# A nanobody against Cas6, swap by swap

The surface covered by the starting nanobody was a largely hydrophobic patch, formed by a β-strand and a neighbouring helix and loop. It belonged to Cas6, a CRISPR-associated endonuclease from Bacteroidota.

Target sequence: MQNEDAAREHDRIGIESGENNVPPRGEPFRRLRVLLVEFSDEIEAHEIPAFRGAIIAKAGREHILFHNHLNEQKYLYRYPLIQYKRIRRHPAIVCLDYGVDQIHNYFENRDWSIHISDRWLEMKIARLQMNQFTIQVWDRDFTYRISNWIALNQENYREYMNLPEGAGRIEYLQRKLTGNILAFAKGINWDVTRPVTVSIQQIEGIRPVTLKGKKVMGFNMVFTCNVFLPNYIGLGKSVSLGYGNVFQINTTNNKE

Starting nanobody: EVQLLESGGGEVQPGGSLRLSCAASGFTISDSMMSWYRQAPGKQREWVSTILPTGMTIYAESVKGRFTISRDNAKNTLYLQMSSLRAEDTAVYYCAKGSPNVTLNLNGSADYWGQGTLVTVKP

Modelled complex:
């Protein structure tokens, strides 16, 4: 359940932190532009890859930020700056940093419509939000829900399943999630100098997710961490396809 | 405090041109997402065009190629150059300011709105 007032309050915290909170001496922070474009059509979650492919075709394959590969060096370290989402059943695109400038290559087309599966989508804009956030390590925790988090590949899955159930598996997942947050930091050129702490509060569900013909574990969880994370960014594997989306949970929102 | 004052509306023949202006005060226009919307009689407010702080421009499909959004940061003024006008472009045009974010939807949503300027394209 997403509350627009709670989302605005979370965004305000990220915007104001760089103006009113001076980080500890020597601790870097990162200003990050985030653009969310939500379209009026409806799609199913399994249609996100087709949605991505259609956007890439419309924008032009020469614009590498629209797809998550190319030369070997860029692919190996690059967190996707353009991510394809399903938000409230609508196709959406989240653009970060330089990705904000690149989405222009799609919108310059006179005809935004795309063909997915066996139908056409009109792709009228329903929601357009742009923010500039200060990303840093805080002296407090934030609470997030993460949806369809792909934490494990086939090898990590075996390691995970060999651990005793309970605390050992939770600690393993906390380390993976911490690594995913650090990968995000690297992707936005943020030099993290304080420890990132992650605490899983609840595993809400685990379901199989099919990726490239293989089943992997998708986790739905509540966690806390001391990093401000913009709503709707992805963590983990297949972020560009809408997996691992984070959204802030405000417990005071439930008491209103 | 924040004010948005539209001008430049009027009557025009089909195929004609008009330039709308929106003088802004109380904030720096280049720091905000700035948009034009329009509302025809009896219809919901409709998004027309947006210029982002980065200078990137985005247009609704119905106006792309005919309308150009721009700004003059020294004058703190937003513009909409309209050309090849059609009868369906008849509407009250509104200048809109978003704070850090603007939600574009069928009902229109922005932090601040101007009072509007009427554009009439004669049938």
């Amino acid at each position: 359940m997403q509350n627009e007032d709670a989302a605005r309050e979370h965004d305000r915290i990220g915007i104001e932190s760089g103006e009113n909170n001076v980080p500890p001496r020597g601790e870097p922070f990162r200003r990050l532009r985030v653009l969310l474009v939500e379209f009026s059509d409806e799609i199913e979650a399994h249609e996100i890859p087709a949605f991505r492919g259609a956007i890439i075709a419309k924008a032009g394959r020469e614009h590498i930020l629209f797809h998550n590969h190319l030369n070997e060096q860029k692919y190996l370290y690059r967190y996707p700056l353009i991510q394809y989402k399903r938000i409230r059943r609508h196709p959406a695109i989240v653009c970060l940093d330089y990705g904000v400038d690149q989405i222009h290559n799609y919108f310059e087309n006179r005809d935004w419509s795309i063909h997915i599966s066996d139908r056409w989508l009109e792709m009228k804009i329903a929601r357009l939000q742009m923010n500039q956030f200060t990303i840093q390590v805080w002296d407090r925790d934030f609470t997030y829900r993460i949806s369809n988090w792909i934490a494990l590949n086939q090898e990590n899955y075996r390691e995970y399943m060999n651990l005793p159930e309970g605390a050992g598996r939770i600690e393993y997942l906390q380390r993976k999630l911490t690594g995913n947050i650090l990968a995000f930091a690297k992707g936005i050129n943020w030099d993290v100098t304080r420890p990132v702490t992650v605490s899983i509060q609840q595993i809400e569900g685990i379901r199989p997710v099919t990726l490239k013909g293989k089943k992997v574990m998708g986790f739905n969880m509540v966690f806390t961490c001391n990093v401000f994370l913009p709503n709707y960014i992805g963590l983990g594997k297949s972020v560009s396809l809408g997996y691992g989306n984070v959204f802030q949970i405000n417990t005071t929102n439930n008491k209103e | 405090e924040v004010q948005l004052l539209e001008s430049g509306g009027g009557e025009v023949q089909p195929g004609g041109s008009l330039r709308l202006s929106c003088a802004a005060s109380g904030f720096t226009i280049s720091d905000s997402m700035m948009s034009w919307y329009r509302q025809a009689p009896g219809k919901q407010r409709e998004w027309v065009s947006t210029i982002l702080p980065t200078g990137m421009t985005i247009y609704a499909e119905s106006v792309k190629g005919r309308f150009t959004i721009s700004r003059d940061n020294a004058k703190n003024t937003l513009y909409l150059q309209m050309s090849s006008l059609r009868a369906e472009d008849t509407a009250v045009y509104y200048c809109a300011k978003g704070s850090p974010n603007v939600t574009l939807n069928l009902n229109g949503s922005a932090d601040y709105w101007g009072q509007g300027t009427l554009v009439t394209v004669k049938p």

All structures and binding effects here came from computation rather than measurement. Residues are numbered sequentially along each chain, not by an antibody scheme.

Initially, binder M33 in CDR1 and T50 and L52 in CDR2 covered target L128 and M130, while binder M56 and I58 reached target I103, H104, F107 and W112. Each mutant was built on, and compared with, the best design so far: the baseline.

## 1. L52Y

Binder L52 rested against target M130. With tyrosine in its place, the predicted outcome was a decline in binding, and the swap was dropped. No reliable pose emerged; the ring may have been too bulky.

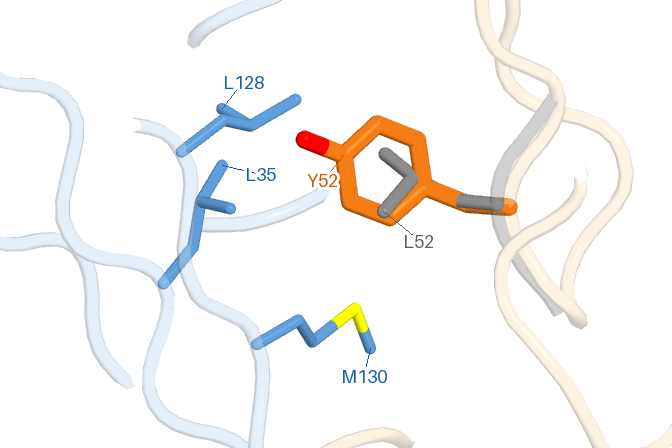
L52Y overlaid on the earlier pose near target L35, L128 and M130, with the old side chain gray, the new one orange and target residues blue. The close-ups each come from a single predicted structure, whose polar contacts are dashed; only those that persist from model to model count as bonds in the text.

## 2. N105D

Binder N105, in CDR3, grazed target A126. The mutant outperformed the baseline in predicted binding and replaced it. Aspartate added a negative charge but made the same faint contact, so the contacts did not explain the gain.

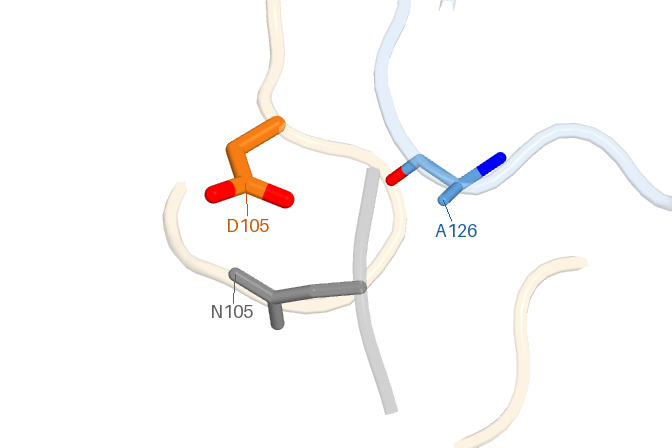
N105D beside target A126, with the old binder overlaid on the new pose.

## 3. P53F

Binder P53, in CDR2, lay against target M130. Under P53F, the modelled interface became weaker, so proline stayed. The mutant could not be placed with confidence. Phenylalanine may have crowded the site or relaxed a loop that proline held in shape.

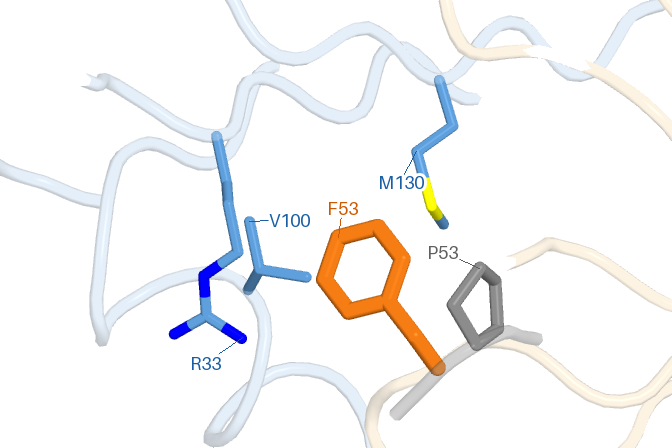
P53F with target R33, V100 and M130.

## 4. M56N, T103S and N107T

Binder M56 contacted target I103, H104 and F107; in CDR3, T103 met target Q129 and N107 brushed target A126. Together the swaps decreased predicted affinity and were discarded. The pose was uncertain. Putting polar asparagine against a hydrophobic patch was a plausible cost, though no swap was tested alone.

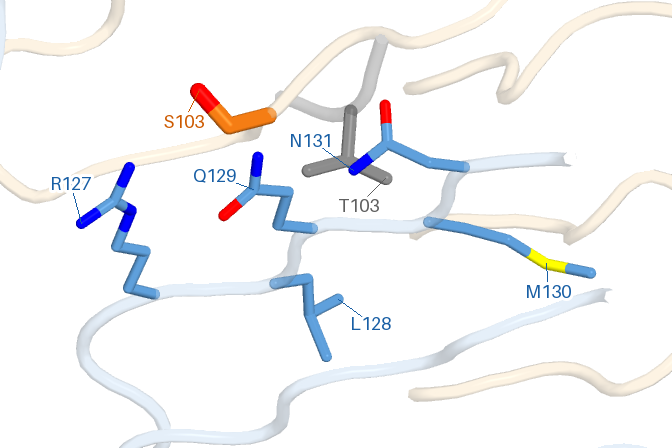
T103S beside the target strand from R127 to N131.

## 5. T50Y

Binder T50 lightly touched target L128 in this baseline. Tyrosine was modelled here and appeared to impair binding, so threonine remained. No dependable pose was found, perhaps because the space beside the target strand could not hold a ring.

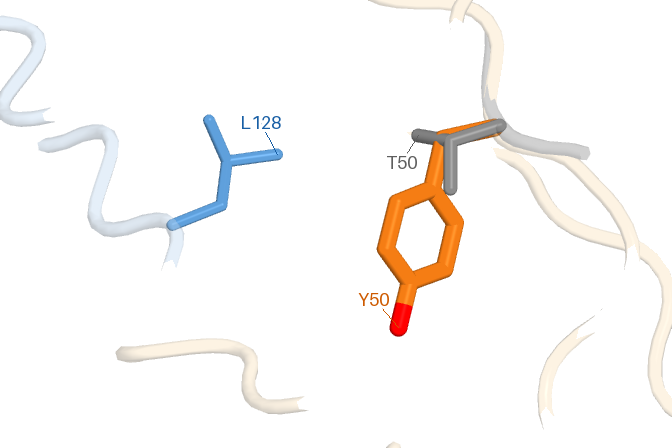
T50Y with target L128.

## 6. L52E and L106W

Binder L52 skimmed target L128, while L106 in CDR3 nestled against target I125 and L128. What this pair did to predicted binding was reduce it sharply, and both were dropped. The binding geometry was unresolved. A charge near hydrophobic residues, an oversized tryptophan or both could have been responsible.

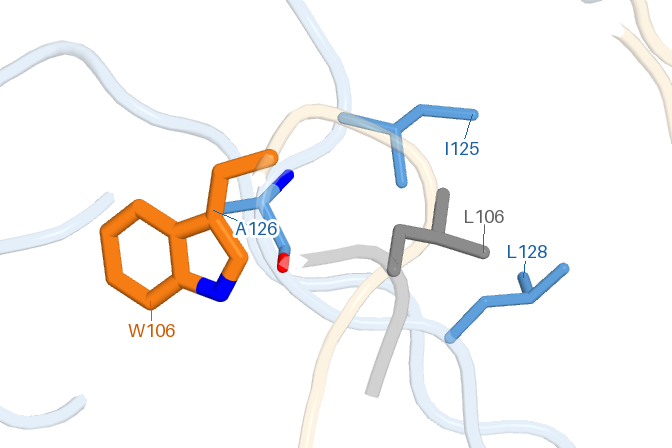
L106W overlaid on the earlier pose, with target I125, A126 and L128.

## 7. M33L and N101G

Binder M33 covered target L128 and M130; N101 in CDR3 grazed target I15, M130, N131 and Q132. The predicted outcome was essentially no change, and the baseline stood.

Binder L33 made looser contact, but G101 formed backbone hydrogen bonds with target M130 and N131, and binder T103 gained a hydrogen bond to target R127. These gains may have offset the poorer packing.

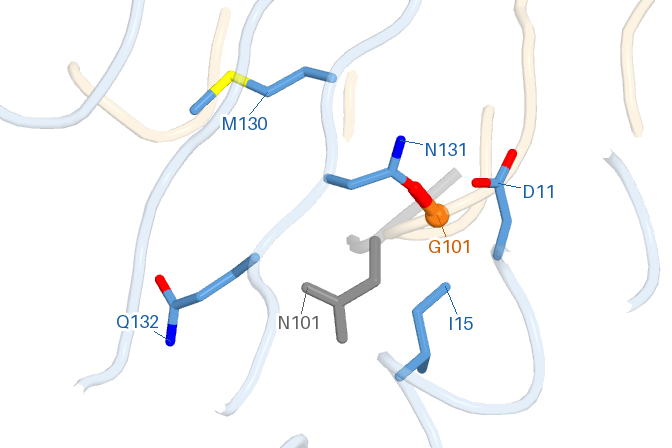
N101G among target D11, I15, M130, N131 and Q132.

## 8. T54S and V102N

Binder T54, in CDR2, brushed target R33, V100 and D101, while V102 in CDR3 made a backbone hydrogen bond to target N131. This mutant beat the baseline in computed binding, and both swaps were carried forward.

Binder S54 added a light touch on target M130. Binder N102 and L106 paired backbone to backbone with target M130 and A126, respectively. Hydrogen bonds also appeared from binder N101 to target N131 and from framework K64 to target N109. CDR3 seemed to align better along the strand, although neither swap could be credited alone.

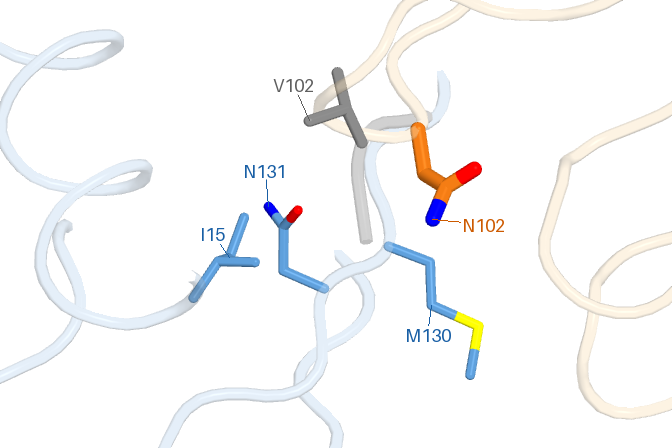
V102N with target I15, M130 and N131.

## 9. M33I, S99D and L104I

Binder M33 lay across target L128, Q129 and M130. In CDR3, S99 had no steady partner, and L104 shared a backbone hydrogen bond with target L128. Under these swaps, the predicted interface became much stronger, giving a new baseline.

Binder D99 formed a salt bridge with target R8. Binder I33 kept target L128 and Q129, I104 preserved the backbone pairing, and framework K64 gained a backbone hydrogen bond to target R110. The charge pair was an attractive explanation, but the β-branched isoleucines, which favor extended backbones, may also have helped.

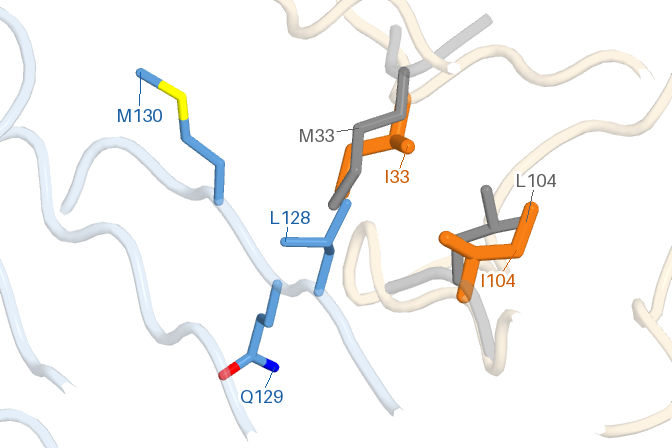
M33I and L104I with target L128, Q129 and M130.

## 10. L52I, N101P and L106V

Binder L52 contacted target L35 and M130, and binder N101 hydrogen-bonded to target R8, Q129 and N131. Binder L106 met target I125 and L128 and paired with the A126 backbone. The swaps greatly decreased predicted affinity and were not kept.

Binder I52 and S54 lost their packing against target M130, although binder I33 gained it. Binder V106 kept its backbone pairing but lost target L128, and P101 made none of asparagine's hydrogen bonds. Both altered packing and proline's lack of a backbone NH may have mattered.

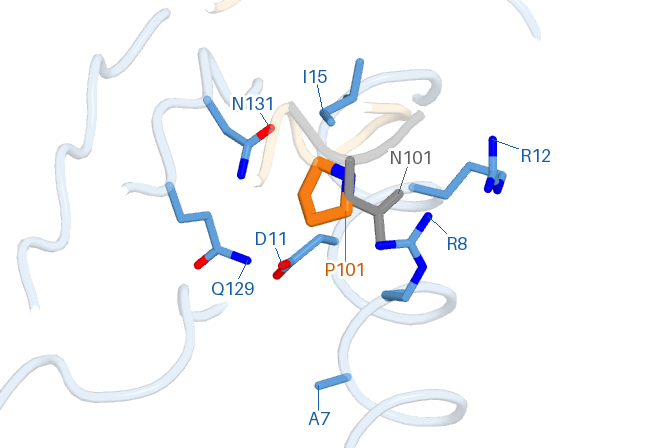
N101P with nearby target residues, including R8, D11, Q129 and N131.

## 11. Y59F

Binder Y59, in CDR2, only just reached target W112. When modelled, phenylalanine appeared to leave binding unaffected, so tyrosine stayed. The same marginal contact persisted, suggesting that the hydroxyl contributed little.

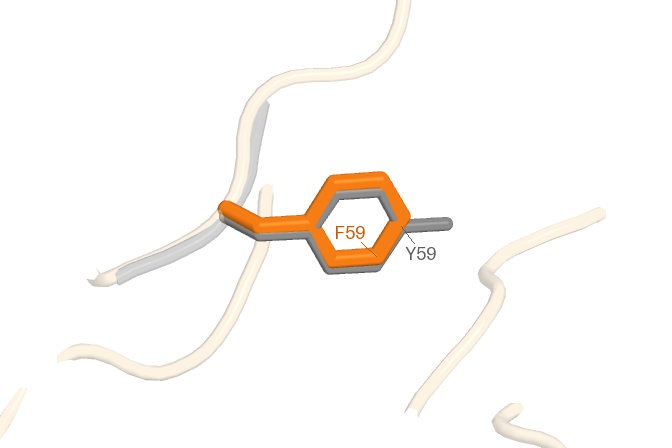
Y59F, with no target residue close enough to be drawn.

## 12. N102E and I104R

Binder N102 and I104 paired with the backbones of target M130 and L128, respectively. The computed effect of the swaps was to reduce binding severely, and the baseline held. No trustworthy pose remained. Long, charged side chains may have disrupted the strand pairing, though their separate effects were unknown.

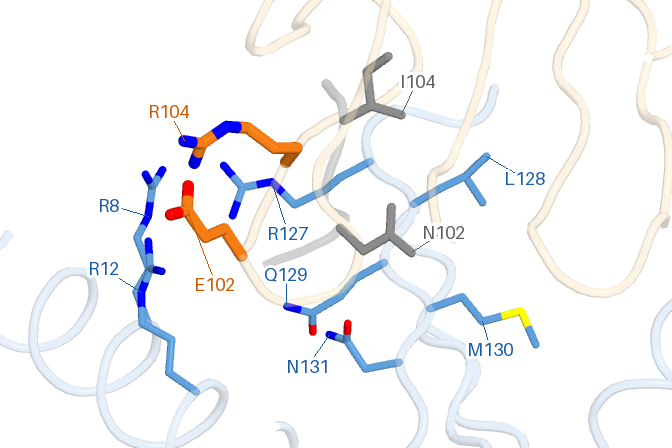
N102E and I104R overlaid on the earlier pose, with target R8, R12 and R127 to N131.

## 13. N102H

Besides its backbone pairing, binder N102 hydrogen-bonded through its side chain to the backbone of target M130. With histidine, the predicted outcome was a steep decline, so asparagine stayed.

Binder H102 kept the pairing but lost the side-chain bond. Binder I33 and N101 lost interactions with target Q129, as did binder S54 with target M130. This single swap suggested that the small amide helped seat the surrounding interface.

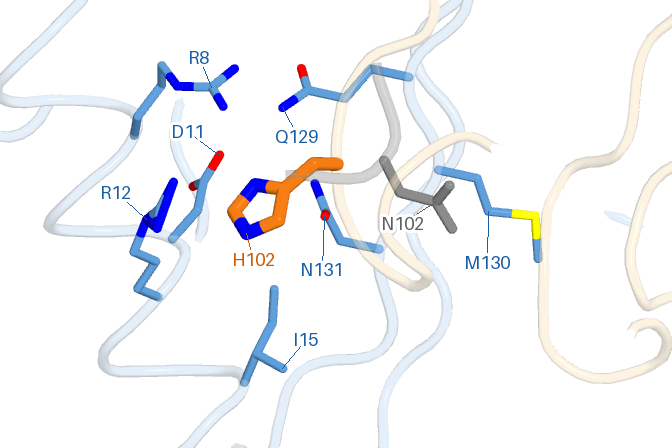
N102H with nearby target residues, including R8, Q129, M130 and N131.

## 14. N101P and D105Y

Binder N101 hydrogen-bonded to target R8, Q129 and N131, while binder D105 grazed target A126 and R127. The mutant underperformed the baseline in predicted binding and was set aside.

Binder Y105 and I104 gained packing against target R127 and L128, respectively. Binder P101 touched target R8, D11, I15 and N131 without hydrogen bonds, and binder D99 lost its salt bridge. Added packing apparently failed to repay the polar losses, though proline was not tested alone.

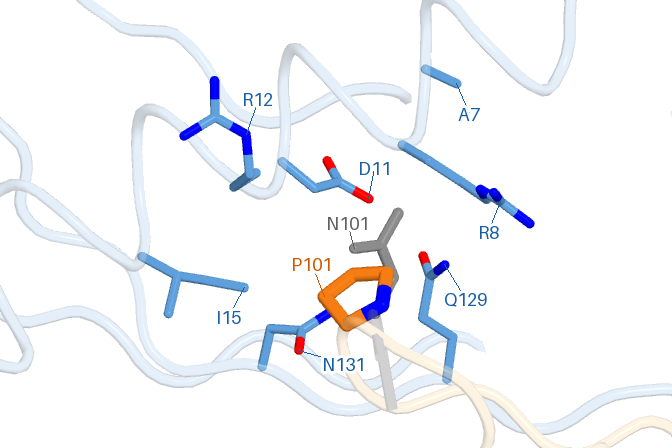
N101P with surrounding target residues, including R8, D11, I15 and N131.

## 15. I33L and I104L

Binder I33 rested on target L128 and Q129, and binder I104 paired with the target L128 backbone. With leucine at both positions, the modelled interface became weaker, and the isoleucines stayed. The contacts were unchanged and offered no explanation; β-branching may have steadied the backbone at either site.

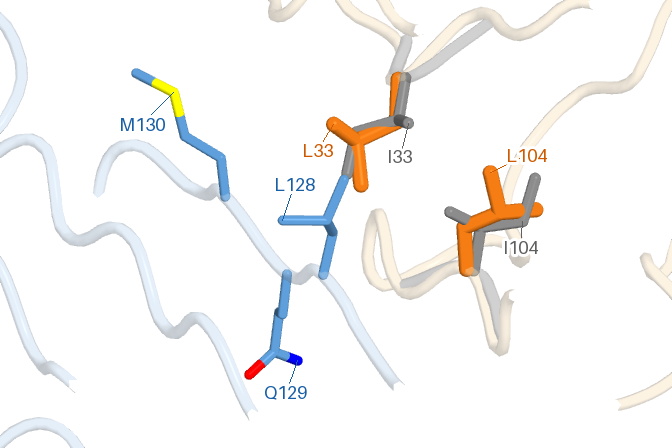
I33L and I104L with target L128, Q129 and M130.

## What this target wants from a binder

The best design was mutant 9, predicted to bind far better than the start. It carried M33I, T54S, S99D, V102N, L104I and N105D.

Final nanobody: EVQLLESGGGEVQPGGSLRLSCAASGFTISDSIMSWYRQAPGKQREWVSTILPSGMTIYAESVKGRFTISRDNAKNTLYLQMSSLRAEDTAVYYCAKGDPNNTIDLNGSADYWGQGTLVTVKP

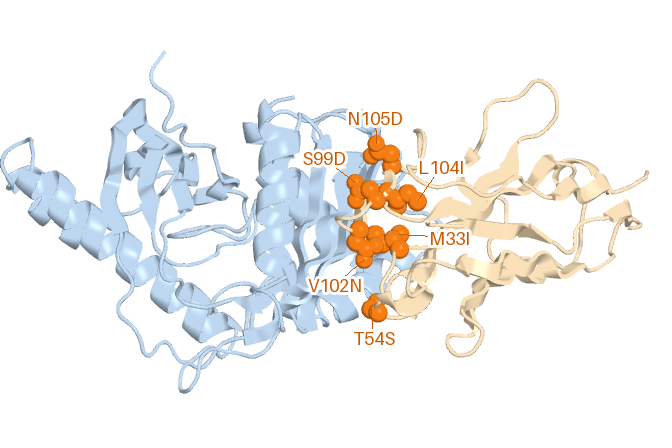
The final complex, with the target pale blue, the binder pale orange and side chains that differ from the start as orange spheres.

The predictions favored a CDR3 lying along the target strand, with binder positions 102, 104 and 106 paired to the backbones of target M130, L128 and A126. Asparagine at binder 102 had the clearest support. The favored loop also had hydrogen-bonding residues at 101 and 103, leucine at 106, aspartate at 105, and aspartate at 99 facing target R8.

Beside that loop, the predictions favored moderately sized, mostly hydrophobic side chains: binder I33, T50, L52 and P53 over target L128 and M130, and binder M56 and I58 around target F107. Framework W47 and K64 held the adjacent target loop. Isoleucines at binder 33 and 104 were jointly preferred to leucines.

The predictions argued against aromatic rings at binder 50, 52 and 53, and against histidine at 102. With less certainty, because the swaps came in combinations, they also disfavored proline at 101, a polar residue at 56, resizing 106, and charges at 52, 102 or 104.